The target is a calponin-homology (CH) domain from a bony vertebrate protein. The binder, a 119-residue nanobody, is modelled against a largely helical site with adjoining loops.

Target sequence: MRLTDKTISTSLPVVDLIDAIQPGSINYDLVKTGSLSDEDKHENAKYAVSMARRIGARVYALPDDLVEVKPKMVMTVFACLMGRGMKV

Starting nanobody: QVQLAETGGGLVQPGGARTLSCAASESISFILLMGWYRQAPGKPRELVAEILRRVGTNYGDSLKGRFTISRDNAANTVNLQMNNLAPEDTALYYCNALALYNGGLNEYWGQGTQVTVSS

This is the structural model for those sequences.
């Protein structure tokens, strides 16, 4: 796996990508880091999906799709964000 | 495209320390994830450490506590501080990056730098 399932399940890659696309959009005080419980991962995933939608990405994935690292749903989240973030 | 250059490998005595560095050819602001993997002889490649652009680090299960990854966005560099090295840390260490480039999310690998802990 090029991006580890362990890291994807934390939703931190999605959160950081959102902030890279739109700097300042993420409130990192709300983001759980370090050794994450399953509840922490779910909270991060809820925040990540919510903020992706807020910056205009048409994300249909559910938070559990990120936590469980469902391959197609994870791919759609990154694809939606990359489509929103590409400069022309 | 992203090109990765590792430095800092070499021969180290047990208990010693070493810093590995990886310089990326593109701005770190486009590089979402950087990190280090290692491969010892006869073993599969394993995650050592990875770090996100803004916040978030992840360490291999057996390595937490002795190794610290850091990222210098101004220098376009990621560093791995390795402390209290032991013979089992002997491996080829690879830099890895996940970057948003040319309409896609792509993974890049360096050529590796050898760390040898004498026993």
């Amino acid at each position: 796996m090029r991006l580890t399932d362990k890291t994807i399940s934390t939703s931190l890659p999605v959160v950081d990508l959102i902030d890279a696309i739109q700097p300042g959009s993420i409130n990192y005080d709300l983001v759980k880091t370090g050794s994450l419980s399953d509840e922490d991962k779910h909270e991060n995933a809820k925040y990540a999906v919510s903020m992706a939608r807020r910056i205009g990405a048409r994300v249909y994935a559910l938070p559990d799709d990120l936590v469980e690292v469902k391959p197609k749903m994870v791919m759609t989240v990154f694809a939606c964000l990359m489509g929103r973030g590409m400069k022309v | 495209q992203v090109q990765l250059a590792e430095t800092g490998g070499g021969l180290v005595q047990p208990g010693g320390a070493r810093t590995l560095s990886c310089a990326a050819s593109e701005s770190i602001s486009f590089i979402l994830l950087m990190g280090w993997y290692r491969q010892a002889p006869g073993k599969p490649r394993e995650l050592v450490a990875e770090i996100l652009r803004r916040v978030g680090t992840n360490y291999g299960d057996s390595l937490k506590g002795r190794f610290t990854i850091s990222r210098d966005n101004a220098a376009n560099t990621v560093n791995l501080q390795m402390n209290n090295l032991a013979p089992e840390d002997t491996a080829l260490y690879y830099c890895n990056a996940l970057a948003l480039y040319n309409g896609g999310l792509n993974e890049y690998w360096g050529q590796g730098t050898q760390v040898t802990v004498s026993s």

Numbering is sequential along each chain and follows no antibody scheme. All structures and binding effects described here are computed predictions, not measurements.

At the start, the binder's CDR1 lies against target L3, D16 and L17. CDR2 runs from target T4 and T7 past L12 and P13 to D16, D19 and Y28, while CDR3 reaches target R2, L3, F78 and M82. Each round makes substitutions in the current lead, initially the starting nanobody.

## Round 1

G103I replaces a CDR3 glycine that grazes target M86. With it in place, predicted binding is about the same as for the current lead, which is retained. The isoleucine also only brushes M86, so its bulk apparently adds little, and a new hydrogen bond from binder R53 to the target D16 backbone brings no evident benefit.

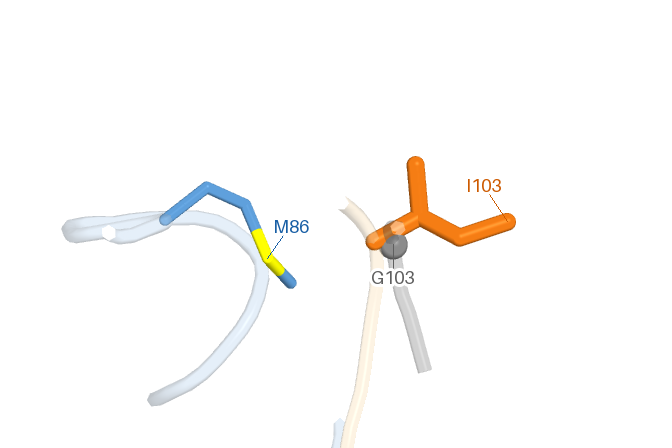
G103I near target M86, with the old side chain in gray, the new one in orange and target residues in blue. Only one of the repeated predictions is pictured each time, with dashes for its possible hydrogen bonds; only those that persist from model to model count as bonds in the text.

## Round 2

L32H and L52F replace leucines that pack against target D16 and L17, and L12 and P13, respectively. They leave the binder's predicted hold looser than the current lead's, and are dropped. The variant cannot be placed reliably on the target, so contacts cannot show which substitution is responsible.

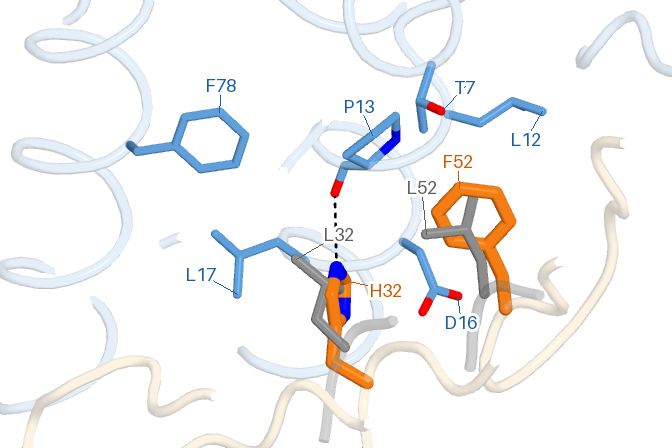
L32H and L52F with target T7, L12, P13, D16, L17 and F78.

## Round 3

G104S alters a CDR3 glycine in marginal contact with target M82. It is predicted to make the binder neither tighter nor looser than the current lead, and is not kept. The serine finds no lasting partner, suggesting that the original contact matters little.

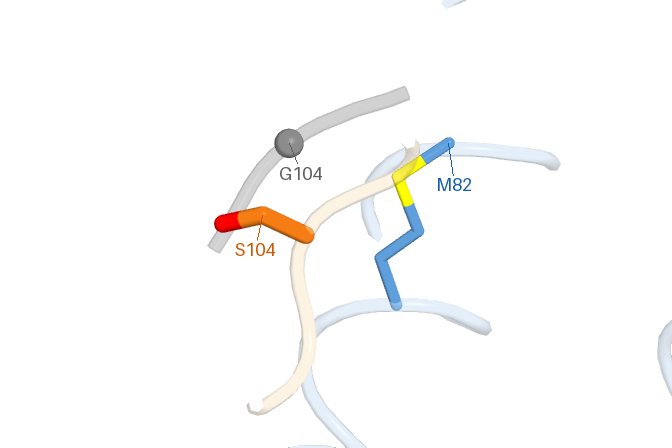
G104S near target M82.

## Round 4

N96E adds a negative charge at a CDR3 position with no persistent target contact. The model indicates unaltered binding, and the current lead stands. The glutamate only skims target T4 and forms no salt bridge, which may explain the lack of effect.

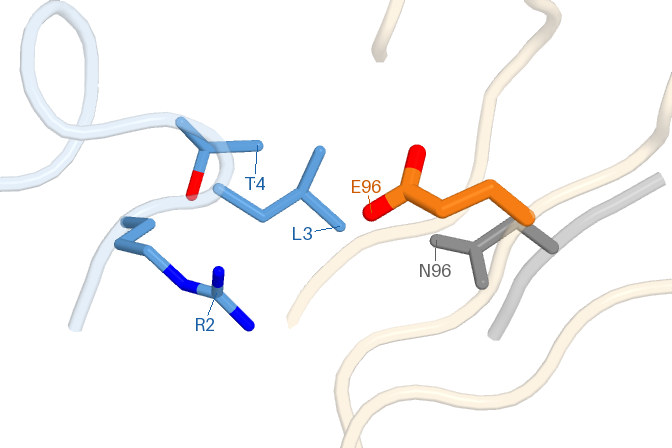
N96E with target R2, L3 and T4.

## Round 5

G104D replaces the glycine beside target M82, and E107Q neutralizes a CDR3 glutamate that pairs with target R2. Were the binder to take on both, no change in binding would be expected, and neither is adopted. Binder D104 makes no stable contact, while Q107 rests against R2 without the salt bridge, which therefore seems dispensable.

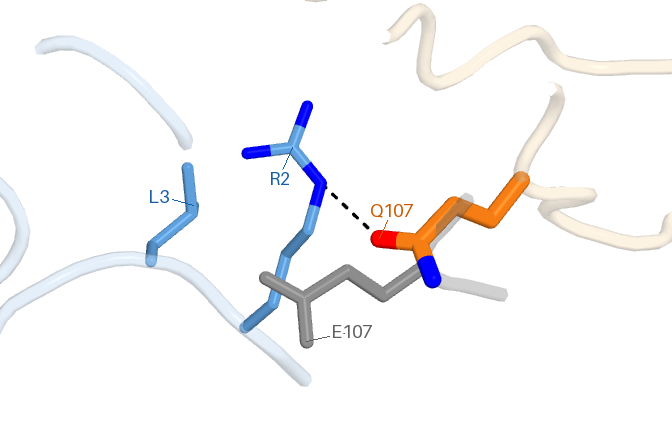
E107Q with target R2 and L3.

## Round 6

G56Y enlarges a CDR2 glycine at the edge of target L12, and L105I changes a CDR3 leucine lying on target F78 and M82. With both in place, predicted binding matches that of the current lead, which stays. The tyrosine packs against L12, and the isoleucine keeps F78 but loses M82. The changes may offset each other, or both may be minor.

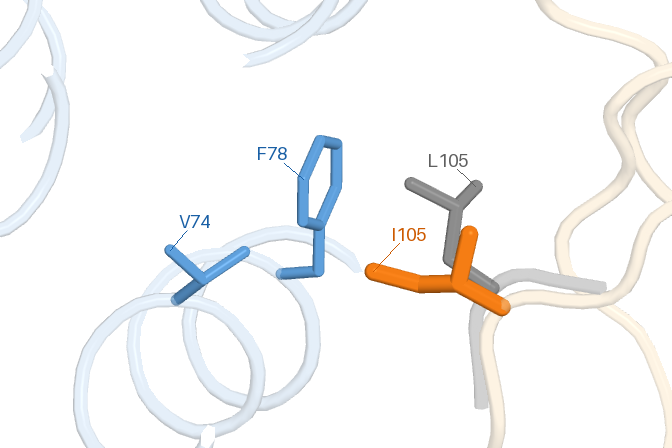
L105I with target V74 and F78, the old binder overlaid on the new pose.

## Round 7

R54K replaces a CDR2 arginine that packs against target D16 and Y28, hydrogen-bonds to D16 through its backbone and forms a salt bridge with target D19. L100I changes a CDR3 leucine on target M82. The pair leaves the predicted hold as it was and is not carried forward. The lysine keeps all but the salt bridge, and the isoleucine moves to target L17. Both conservative exchanges appear tolerated.

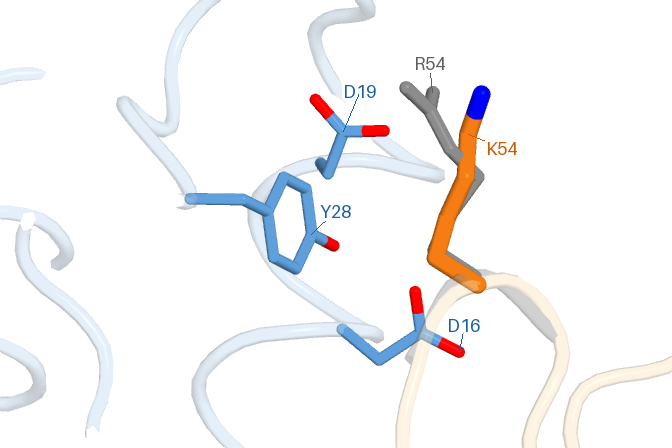
R54K with target D16, D19 and Y28.

## Round 8

V55Y replaces a CDR2 valine that sits against target Y28 and T33, its backbone hydrogen-bonded to target D16. It is predicted to make a looser binder than the current lead and is discarded. No dependable pose emerges, possibly because the ring is too large for this spot.

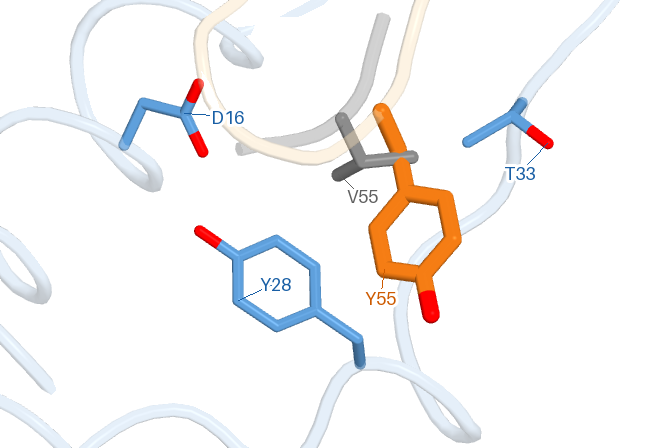
V55Y with target D16, Y28 and T33.

## Round 9

G103V again changes the glycine that grazes target M86. The model reports unaltered binding, so the current lead remains. The valine makes no lasting contact, and new interactions of binder Y37 and E50 with target R2 yield no net gain. As with isoleucine, a hydrophobic side chain here seems to find little to bury.

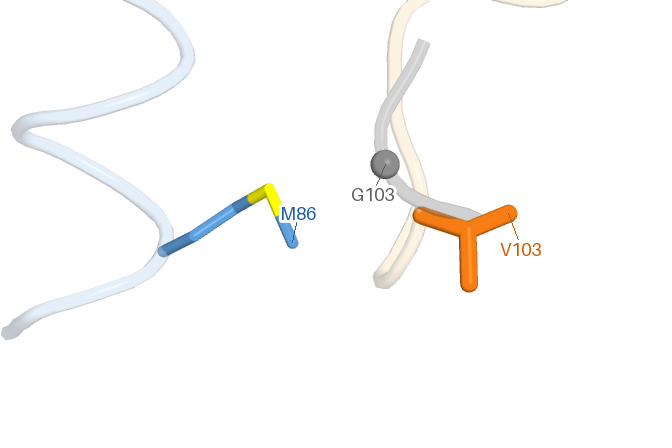
G103V near target M86.

## Round 10

L52Y replaces the leucine on target L12 and P13, and L100I the leucine on target M82. Taking on both gives a predicted improvement in binding, and this variant becomes the current lead.

The pose shifts. Binder Y52 now spans target T7, L12 and P13, and I100 covers target F78 as well as M82. Binder R45 reaches target L3, V55 trades target T33 for L12, and the R53 backbone bonds to target D16. Binder N58 loses its hydrogen bond to T7, and L105 leaves M82. Broader packing plausibly explains the gain, although neither substitution is tested alone.

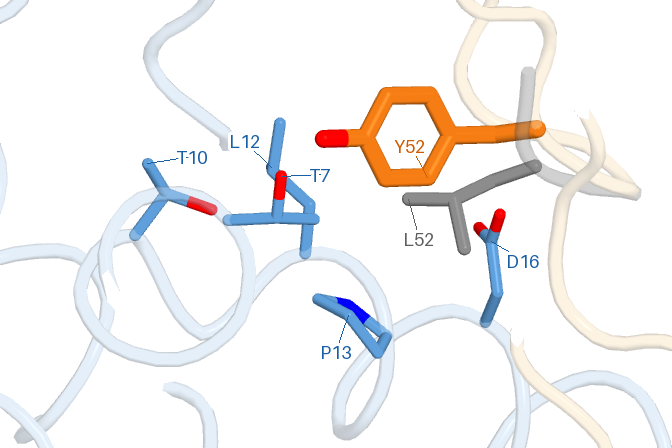
L52Y with target T7, T10, L12, P13 and D16.

## Round 11

V55S replaces the valine, which now packs against target L12, D16 and Y28 and keeps its backbone bond to D16. With it in place, predicted binding is much stronger than for the current lead, which it succeeds. The serine retains L12 and the backbone bond and adds a side-chain hydrogen bond to D16, against which binder R53 now packs. A small hydroxyl-bearing residue probably suits this carboxylate better than a nonpolar branch does.

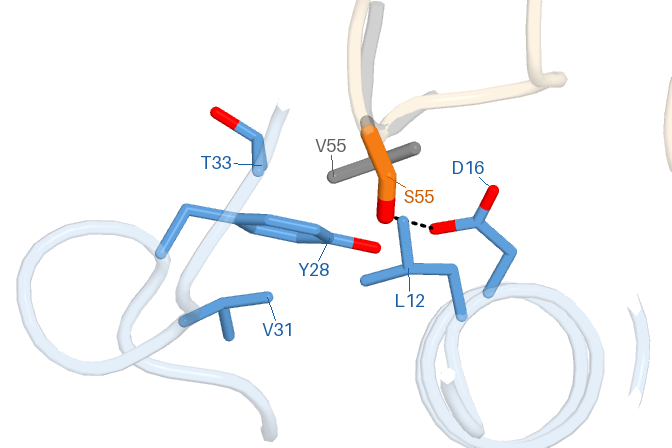
V55S with target L12, D16, Y28, V31 and T33.

## Round 12

L33R replaces a CDR1 leucine now resting on target T7, and S55T adds a methyl group to the serine bonded to target D16. Together they leave the predicted hold far looser than the current lead's, and are rejected. The arginine hydrogen-bonds to T7, while binder E50 loses its own bond there. The threonine keeps the side-chain bond to D16 but not the backbone one. Either competition for T7 or crowding near D16 could account for the loss.

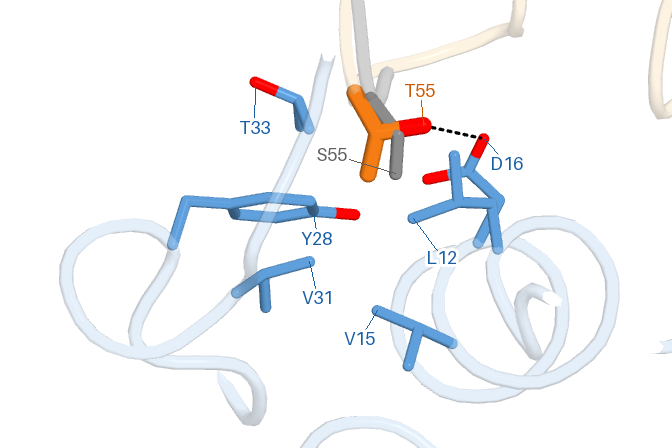
S55T with target L12, V15, D16, Y28, V31 and T33.

## Round 13

S55K replaces the same serine, which touches target L12 and bonds to D16. It is predicted to make a far looser binder, so the current lead is kept. The lysine reaches to target Y28, packing against it and bonding to its backbone, but gives up L12 and both bonds to D16. Despite its complementary charge, it seems too long to engage the aspartate.

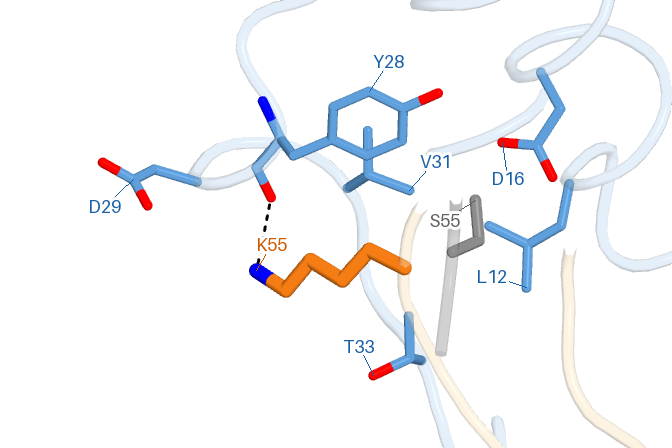
S55K with target L12, D16, Y28, D29, V31 and T33.

## Round 14

L33I changes the leucine on target T7, and R54Y replaces the arginine that engages target D16, D19 and Y28. The model indicates severely impaired binding, and both are dropped. Without a trustworthy pose, the contacts offer no explanation. Tyrosine cannot form the salt bridge to D19, but round 7 tolerates losing it, so ring shape or the branching of binder I33 may matter more.

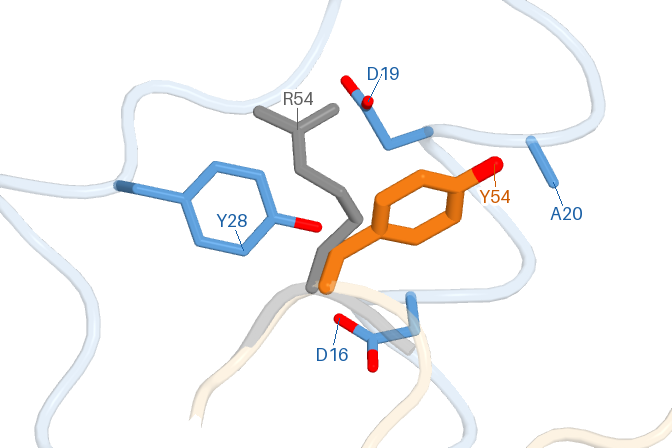
R54Y with target D16, D19, A20 and Y28.

## Round 15

F30L shrinks a CDR1 phenylalanine lying on target L17 and A20, and R54K again replaces the arginine at target D16, D19 and Y28. With both, an improvement in binding is expected, and the variant becomes the current lead. The leucine touches only A20, and the lysine preserves the arginine's contacts, this time including the salt bridge. Binder R53 also pairs with D19 and packs against A20. The smaller residues may let it settle closer, but their contributions cannot be separated.

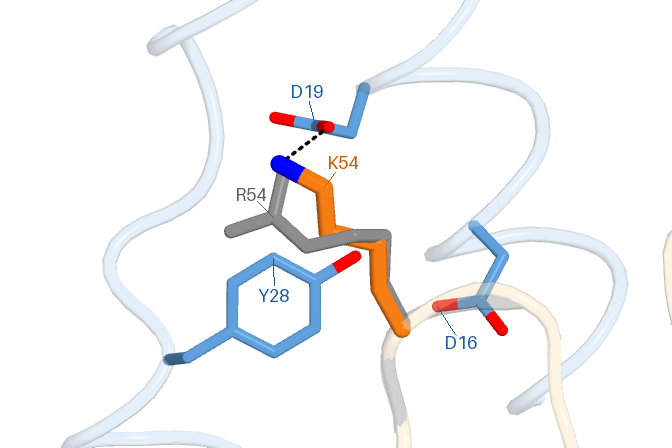
R54K with target D16, D19 and Y28.

## Round 16

S55Y replaces the serine at target L12 and D16, and L105Y the leucine on target F78. With these in place, predicted binding is much weaker than for the current lead, which stands. Binder Y105 spreads over target R2, I8, V74, M75 and F78, and Y55 packs against target L12, Y28 and T33. However, position 55 loses both bonds to D16, and binder K54 loses its backbone bond there. The added packing apparently cannot compensate, consistent with round 8, though L105Y may contribute.

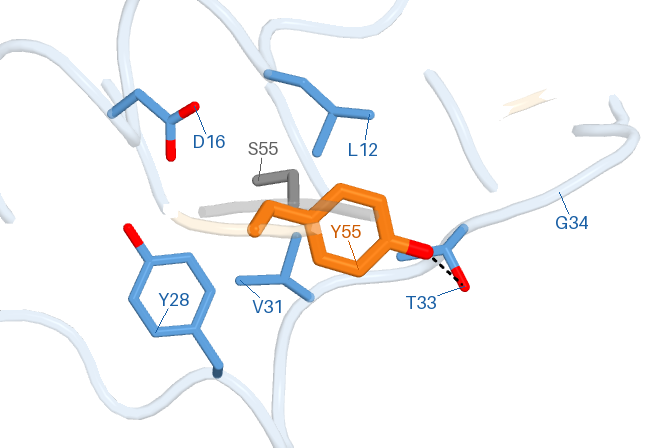
S55Y with target L12, D16, Y28, V31, T33 and G34.

## Round 17

L30I changes the leucine on target A20, and N96H replaces an asparagine now skimming target T4. They leave the predicted hold looser than the current lead's and are not retained. The isoleucine keeps A20, and the histidine brushes target L3. Binder L33, L98 and E107 lose contacts with target T7, P13 and T4, respectively, suggesting an indirect disturbance by either substitution.

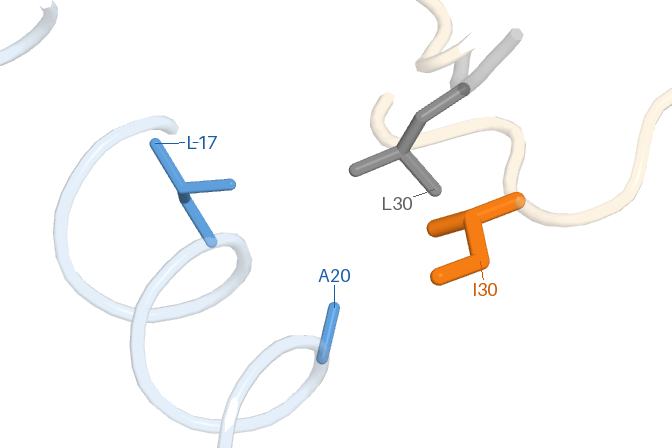
L30I with target L17 and A20.

## Round 18

I28N replaces a CDR1 isoleucine with no persistent target contact. It is predicted to make a tighter binder and becomes the current lead. The asparagine also stays clear of the target. Elsewhere, binder L98 moves from target P13 to T4, I100 gains target F78, L105 gains target I8, and L30 leaves target A20. No direct contact explains the gain, which may reflect altered loop conformation.

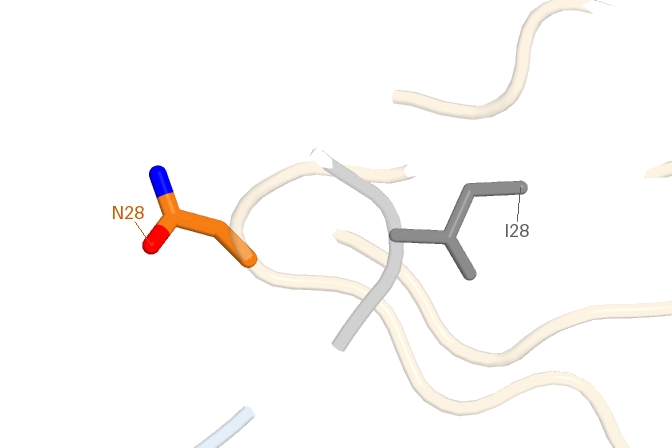
I28N, the old binder overlaid on the new pose, with no target residue close enough to draw.

## What the predictions favor

The best design carries I28N, F30L, L52Y, R54K, V55S and L100I. It has a confidently modelled interface and is predicted to bind far better than the starting nanobody.

Final nanobody: QVQLAETGGGLVQPGGARTLSCAASESNSLILLMGWYRQAPGKPRELVAEIYRKSGTNYGDSLKGRFTISRDNAANTVNLQMNNLAPEDTALYYCNALAIYNGGLNEYWGQGTQVTVSS

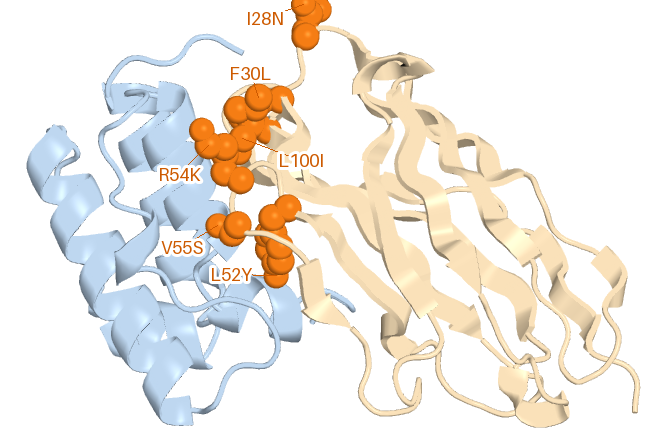
The final complex, with the target pale blue, the binder pale orange and side chains that differ from the start as orange spheres.

The predictions favor an interface centered on target D16, which is hydrogen-bonded by the backbones of binder residues 53 to 55 and by the S55 side chain. Serine is the preferred residue at binder position 55, where valine fares much less well and lysine and tyrosine are unfavorable. At position 54, lysine or arginine suits target D19 and Y28.

Around this polar center, the favored design packs binder Y52 across target T7, L12 and P13, and L32 against target P13 and L17. Binder L33 and E50 engage target T7, while the aliphatic I100 and L105 together cover target I8, L17, F78 and M82. The non-contacting binder position 28 does better with asparagine than with isoleucine.

The substitutions tried at binder positions 103 and 104 offer no predicted gain. Designs with L32H, L52F, L33R, L33I, R54Y, S55T, L105Y, L30I or N96H fare worse, although each is tested only in a pair. Above all, the predictions argue against bulk that gains packing at the expense of the hydrogen bonds to target D16.